Fitting a nanobody to dynein light chain

This site on dynein light chain asks a binder to satisfy greasy and polar chemistry at once. Its largely helical surface mixes leucine and aromatic rings with lysine, glutamate and glutamine, so covering the hydrocarbon also means accommodating groups that are comfortable in water. All structures and outcomes here are computed predictions, and none comes from an experiment.

The target sequence is MNSESKPILKASDISDKLREEIFQITQQAISSNELERDMASTIKKQLDTQFGPTWHVIVGKNFGSYVTHEKGYFLYFYIGPLAFLVFKTA

The starting nanobody is QVQLVETGGGLVQAGGSLRLSCAASGNISSFNSMGWYRQAPGKQRELVAAIHSSGDTYYADSVQGRFTISRDNAKNAVYLQMNSLTPEDTAVYFCNAVRVSRGDPSDIERYWGQGTQVTVSS

In silico complex, binder last:
């Protein structure tokens, strides 16, 4: 259910191509991990390795956030009940 | 156009080892990363291992400690050493490369090989 749910975009500053890459990485992370922290770790590590550092990922059901990010590298979306905040610095 | 060609797949008994090779038809130093995905019947393709141009690596939890990715820029190749294989490792393994233009996140190119079958028998 959750790994097959369509992402619901809430806020972004990101290219269409990179957004779709992050969606795919995230859906796989949901399917292979039970804990939100393990999802975040998997997504961050894959993004750093494939696209270069430094990515940050927060996963949870209810949180506030205020971050500074590199222009073009910010994505905030939901899949099912989980929110994903994904952005890059430096 | 970049071409990726995988070799080294085959049939192996559980506990055995295989080494996959991926030869590229271009200068692999231009890729941000290279890596290996696998797809078992009825499952989605998953990233198994990746190596960044800096040398940093990623491994899926299911293969950590058993698989080792490496690259040889002079031979334009990337390798996956697979040890302690189990039947759950049975899949088609695909070489993959990612190119990202400097400072332009919209300029992402992803390339795939044809795949090589790995079958681990009990």

Residues are numbered sequentially along each chain, with no antibody numbering scheme. At the start, the binder's CDR2 lies along the target's stretch from K45 to G52, while CDR3 reaches the target's K17, L18, E21, F51 and Y73. Swaps always refer to the binder, and each variant is built on the current lead, initially this starting design.

Y58P with P105M makes predicted binding much weaker. Y58 in CDR2 had rested against the target's K45, Q46 and T49 and hydrogen-bonded to Q46, while P105 in CDR3 had touched Y73 and bonded through its backbone to S15. The variant cannot be placed reliably. Losing the ring or moving prolines could each be responsible, and both swaps are dropped.

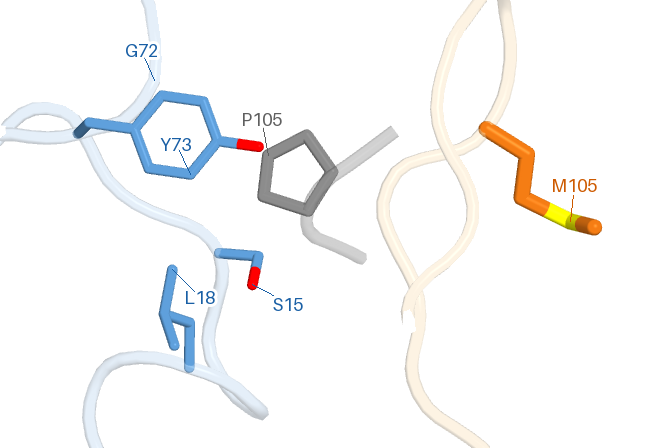
P105M laid onto the earlier pose near S15, L18, G72 and Y73, with the old side chain gray, the new one orange and target residues blue. Dashes in these pictures mark polar contacts in a single prediction; the text follows the consensus of the predictions, so the two can differ.

Against the current lead, the I108F variant wins on predicted affinity. The CDR3 isoleucine touched the target's K17, L18 and F51. Phenylalanine keeps these, reaches E21 and adds a backbone hydrogen bond to K17, probably because a broad ring covers this patch more fully. Nearby, the binder's D104 gains a bond to Y73, and P105 loses its S15 bond but meets F51. I108F is carried forward.

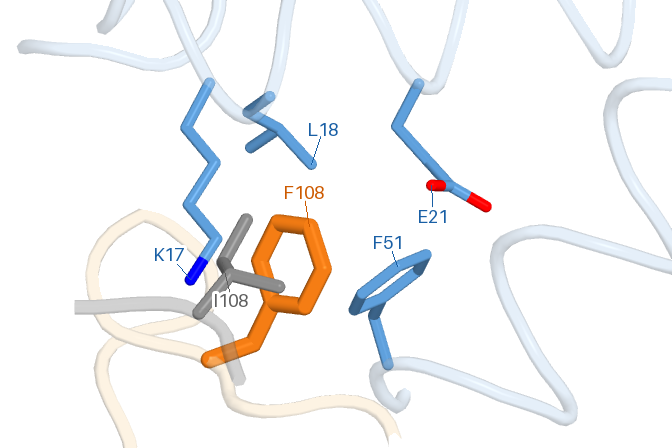
I108F beside the target's K17, L18, E21 and F51.

With S33P and R110I in place, the binder is predicted to bind far worse. S33 in CDR1 had sat against the target's Q50, and R110 in CDR3 had made a salt bridge to E21 and a hydrogen bond to Q50. No trustworthy pose emerges, so the damage cannot be assigned. Neither swap stays.

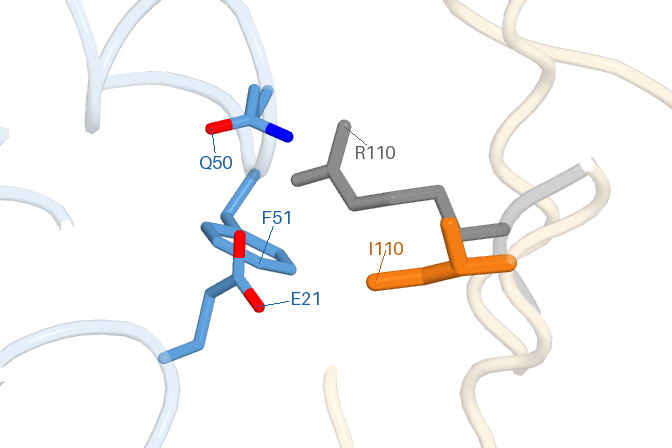
R110I with the target's E21, Q50 and F51.

Relative to the current lead, S106A with R110D is expected to bind about the same. Alanine brings a marginal CDR3 position against the target's Y73. Aspartate reverses the charge at 110, trading arginine's bonds to E21 and Q50 for a salt bridge to K17. Other loop contacts shift from Y73 and F51 toward S15. The E21 salt bridge appears replaceable, but the lead is unchanged.

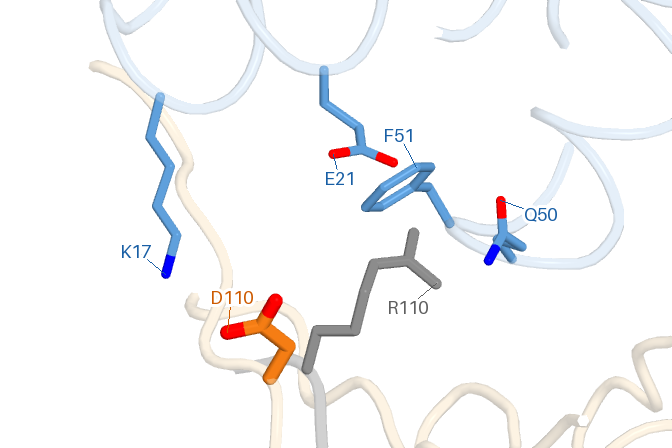
R110D among the target's K17, E21, Q50 and F51.

F108I with R110Q makes modelled binding weaker. Isoleucine touches the same target residues as the ring but lacks the backbone bond to K17. Glutamine offers E21 only a neutral hydrogen bond and lets go of Q50. The return to isoleucine fits the earlier comparison at 108, although glutamine may share the cost. Both are set aside.

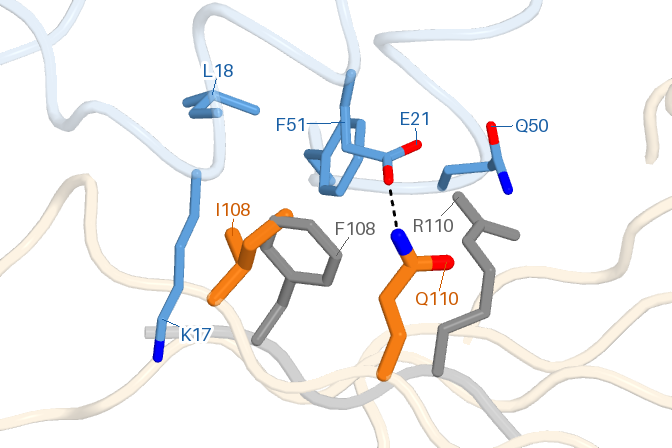
F108I and R110Q near the target's K17, L18, E21, Q50 and F51.

The variant combining Y58F and R110F beats the current lead on predicted affinity. Without its hydroxyl, the ring at 58 loses the bond to the target's Q46 but keeps its neighbours and adds T42. At 110, a ring lying against E21 and F51 replaces arginine's polar bonds. Nonpolar coverage seems to repay the lost bonds, though the swaps cannot be credited separately. Both join the lead.

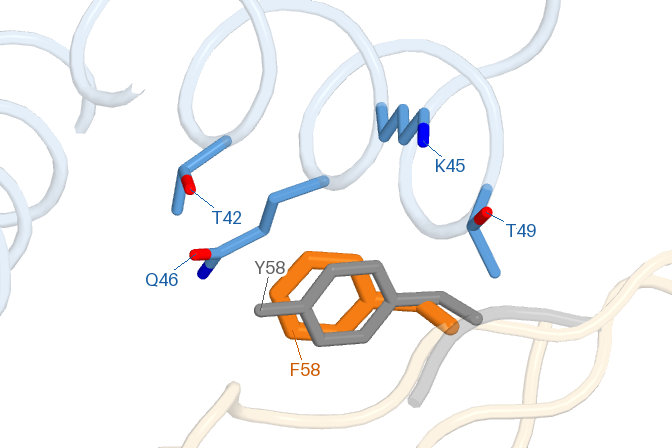
Y58F against the target's T42, K45, Q46 and T49.

With F108D in place, the binder is predicted to bind worse. Aspartate abandons the target's K17, L18, E21 and F51 and hydrogen-bonds to Y73 instead. New contacts elsewhere, including the binder's F110 against K17, do not compensate. A short, charged side chain probably cannot cover this patch, and F108 stays.

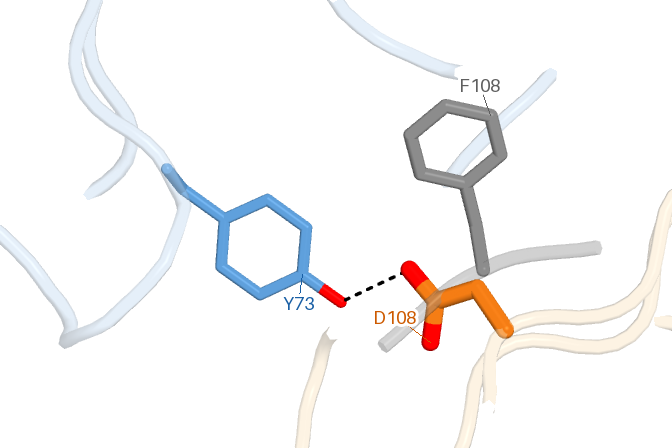
F108D near the target's Y73, with the old binder laid onto the new pose.

Relative to the current lead, S33N with F110M is expected to bind much worse. Asparagine still touches the target's Q50, but methionine only grazes E21 and Q50, giving up the ring's contact with F51. The binder's framework residue L47 also loses Q50. A flexible chain may substitute poorly for the ring, or asparagine may crowd its site. The pair is discarded.

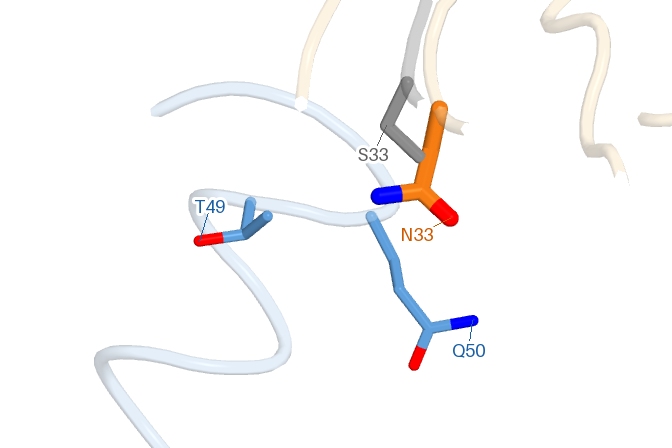
S33N beside the target's T49 and Q50.

D56S makes no real difference to predicted binding. This CDR2 position only brushes the target's T49 with either side chain, so its charge seems to matter little. The lead keeps D56.

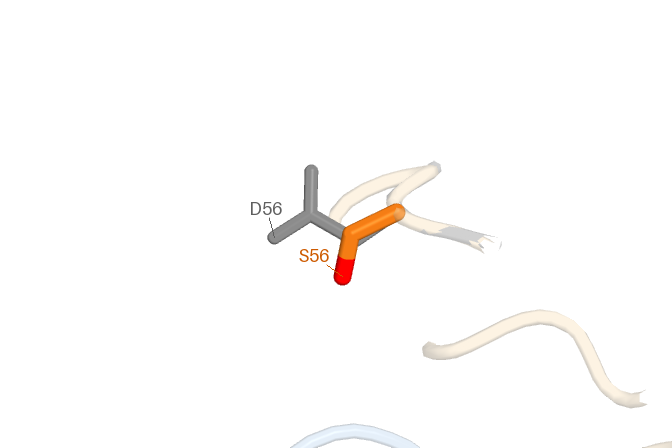
D56S, with no target residue close enough to draw.

Against the current lead, the F108S variant loses on computed affinity. Serine retains the backbone bond to the target's K17 and some contact with F51, but no longer covers K17, L18 or E21. Since that bond survives, the ring's value most likely lies in the surface it covers. F108 remains.

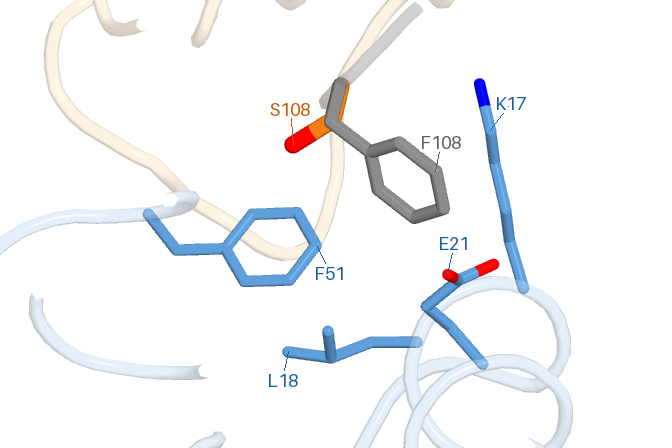
F108S facing the target's K17, L18, E21 and F51.

With I51L and D104E in place, the binder is expected to bind about the same. Position 51 in CDR2 hardly reaches the target's T49 before or after. The longer glutamate at 104 loses aspartate's hydrogen bond to Y73 and finds no lasting partner, suggesting that this bond is worth little. Neither swap is kept.

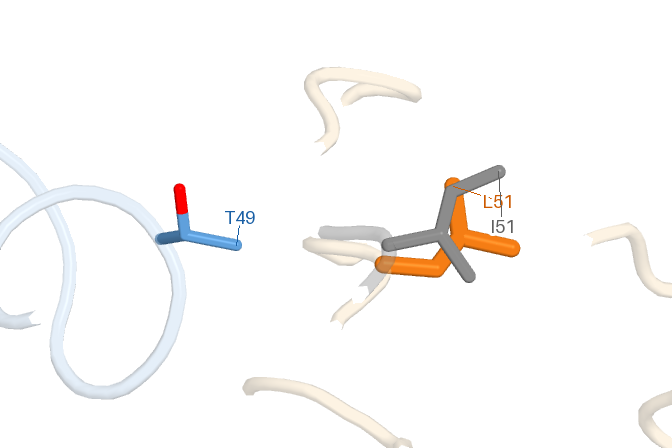
I51L near the target's T49.

Relative to the current lead, V100L with D104S is predicted to bind better. In CDR3, leucine makes less contact with the target's F51 than valine did, and serine gives up the bond to Y73 without replacing it. These contacts do not explain the gain. Both swaps are carried forward.

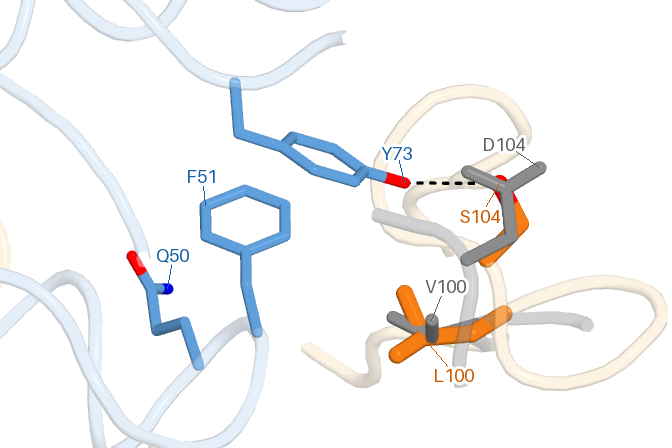
V100L and D104S with the target's Q50, F51 and Y73.

S104T leaves predicted binding about the same. Neither small, neutral side chain holds a steady contact with the target, so the added methyl has no evident role. S104 stays.

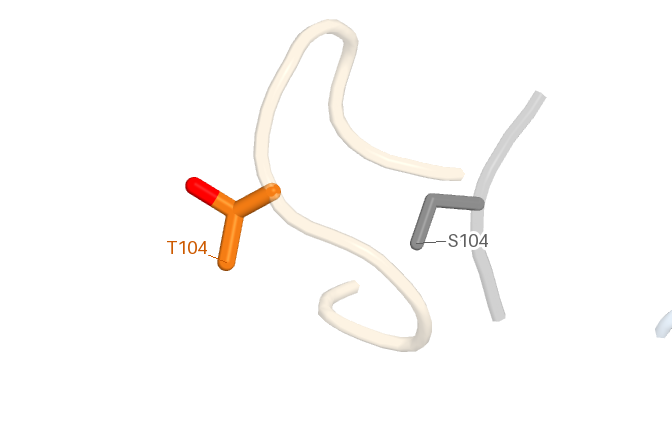
S104T, with the old binder laid onto the new pose and no target residue close enough to draw.

Against the current lead, the L100V variant ties on predicted affinity. Valine restores closer contact with the target's F51 to no clear benefit. This reversal points to D104S as the likelier source of the earlier gain, perhaps through shedding a negative charge, which glutamate had retained. The lead keeps L100.

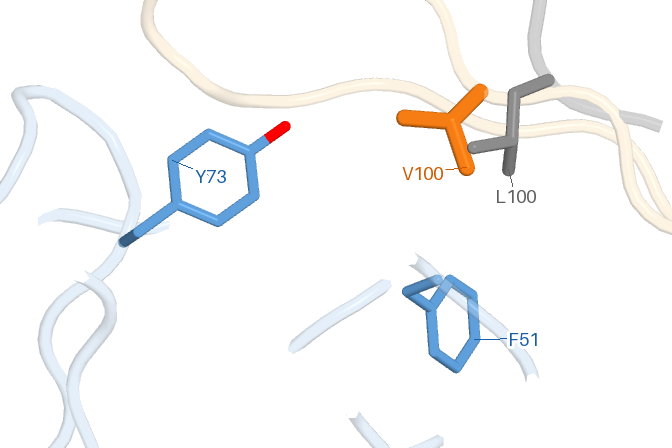
L100V near the target's F51 and Y73.

With S33L and T57I in place, the binder is expected to bind far worse. S33 had nestled against the target's Q50, whereas T57 in CDR2 had only skimmed T49. The variant has no dependable pose. Every variant altering S33 has fared badly, which suggests a tight space, but each also carried another swap. Both are dropped.

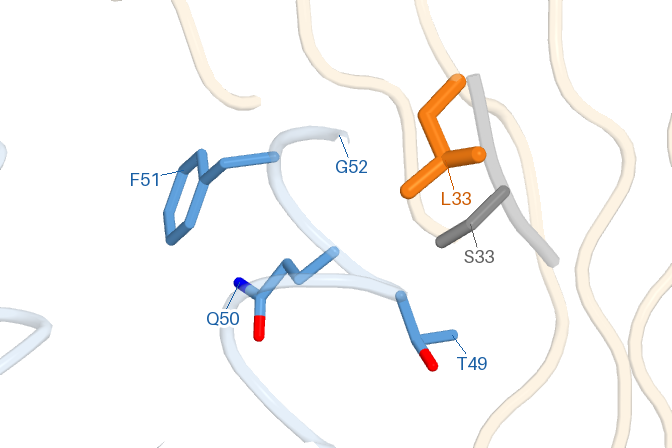
S33L beside the target's T49, Q50, F51 and G52.

Relative to the current lead, S106A is predicted to bind about the same. Serine lay loosely near the target's S15, L18, G72 and Y73. Alanine settles against Y73 and bonds to it through the backbone, while the binder's N32 meets F51. The extra contacts bring no clear gain, and S106 stays.

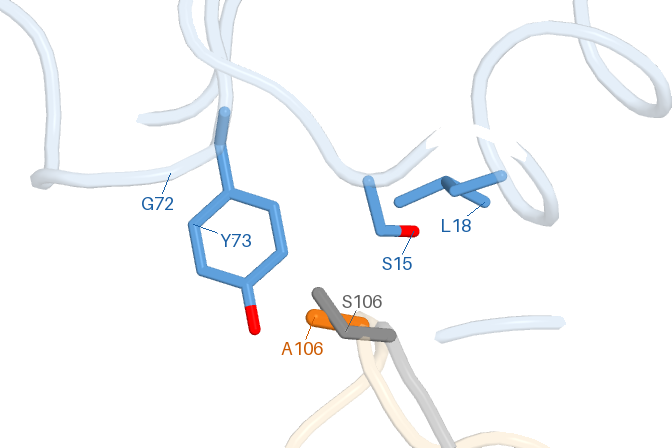
S106A near the target's S15, L18, G72 and Y73.

The best design overall carries Y58F, V100L, D104S, I108F and R110F. It is predicted to bind far better than the start, with a confidently modelled interface.

Its sequence is QVQLVETGGGLVQAGGSLRLSCAASGNISSFNSMGWYRQAPGKQRELVAAIHSSGDTFYADSVQGRFTISRDNAKNAVYLQMNSLTPEDTAVYFCNAVRLSRGSPSDFEFYWGQGTQVTVSS

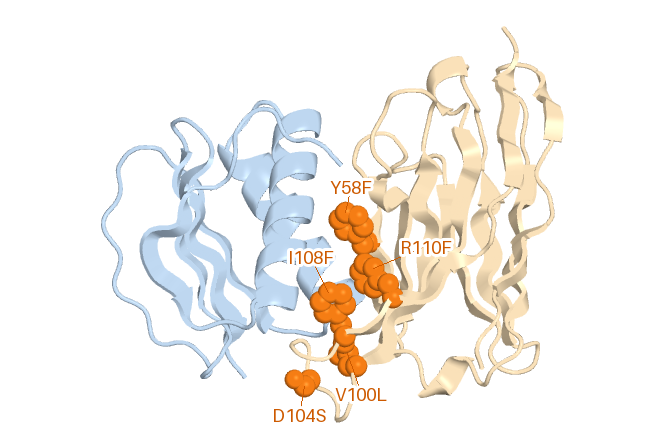
The final complex, with the target pale blue, the binder pale orange and side chains that differ from the start as orange spheres.

The predictions favor aromatic coverage of this target's helices. The clearest case is binder position 108, where phenylalanine spans the target's K17, L18, E21 and F51 and outperforms isoleucine, serine and aspartate. Phenylalanines at 110, against E21 and F51, and at 58, along T42, K45, Q46 and T49, are favored as a pair. Around them, the binder's V98 touches F51, H52 meets T49, and S33, Y37 and L47 gather at Q50, with Y37 supplying a hydrogen bond.

The predictions also lean toward a small, neutral residue at 104 and tolerate the swaps tried at 51, 56, 100 and 106. They argue against shrinking or charging 108 and, less firmly, against replacing S33 or putting proline at 58. An added hydrogen bond or salt bridge does not by itself bring tighter predicted binding here.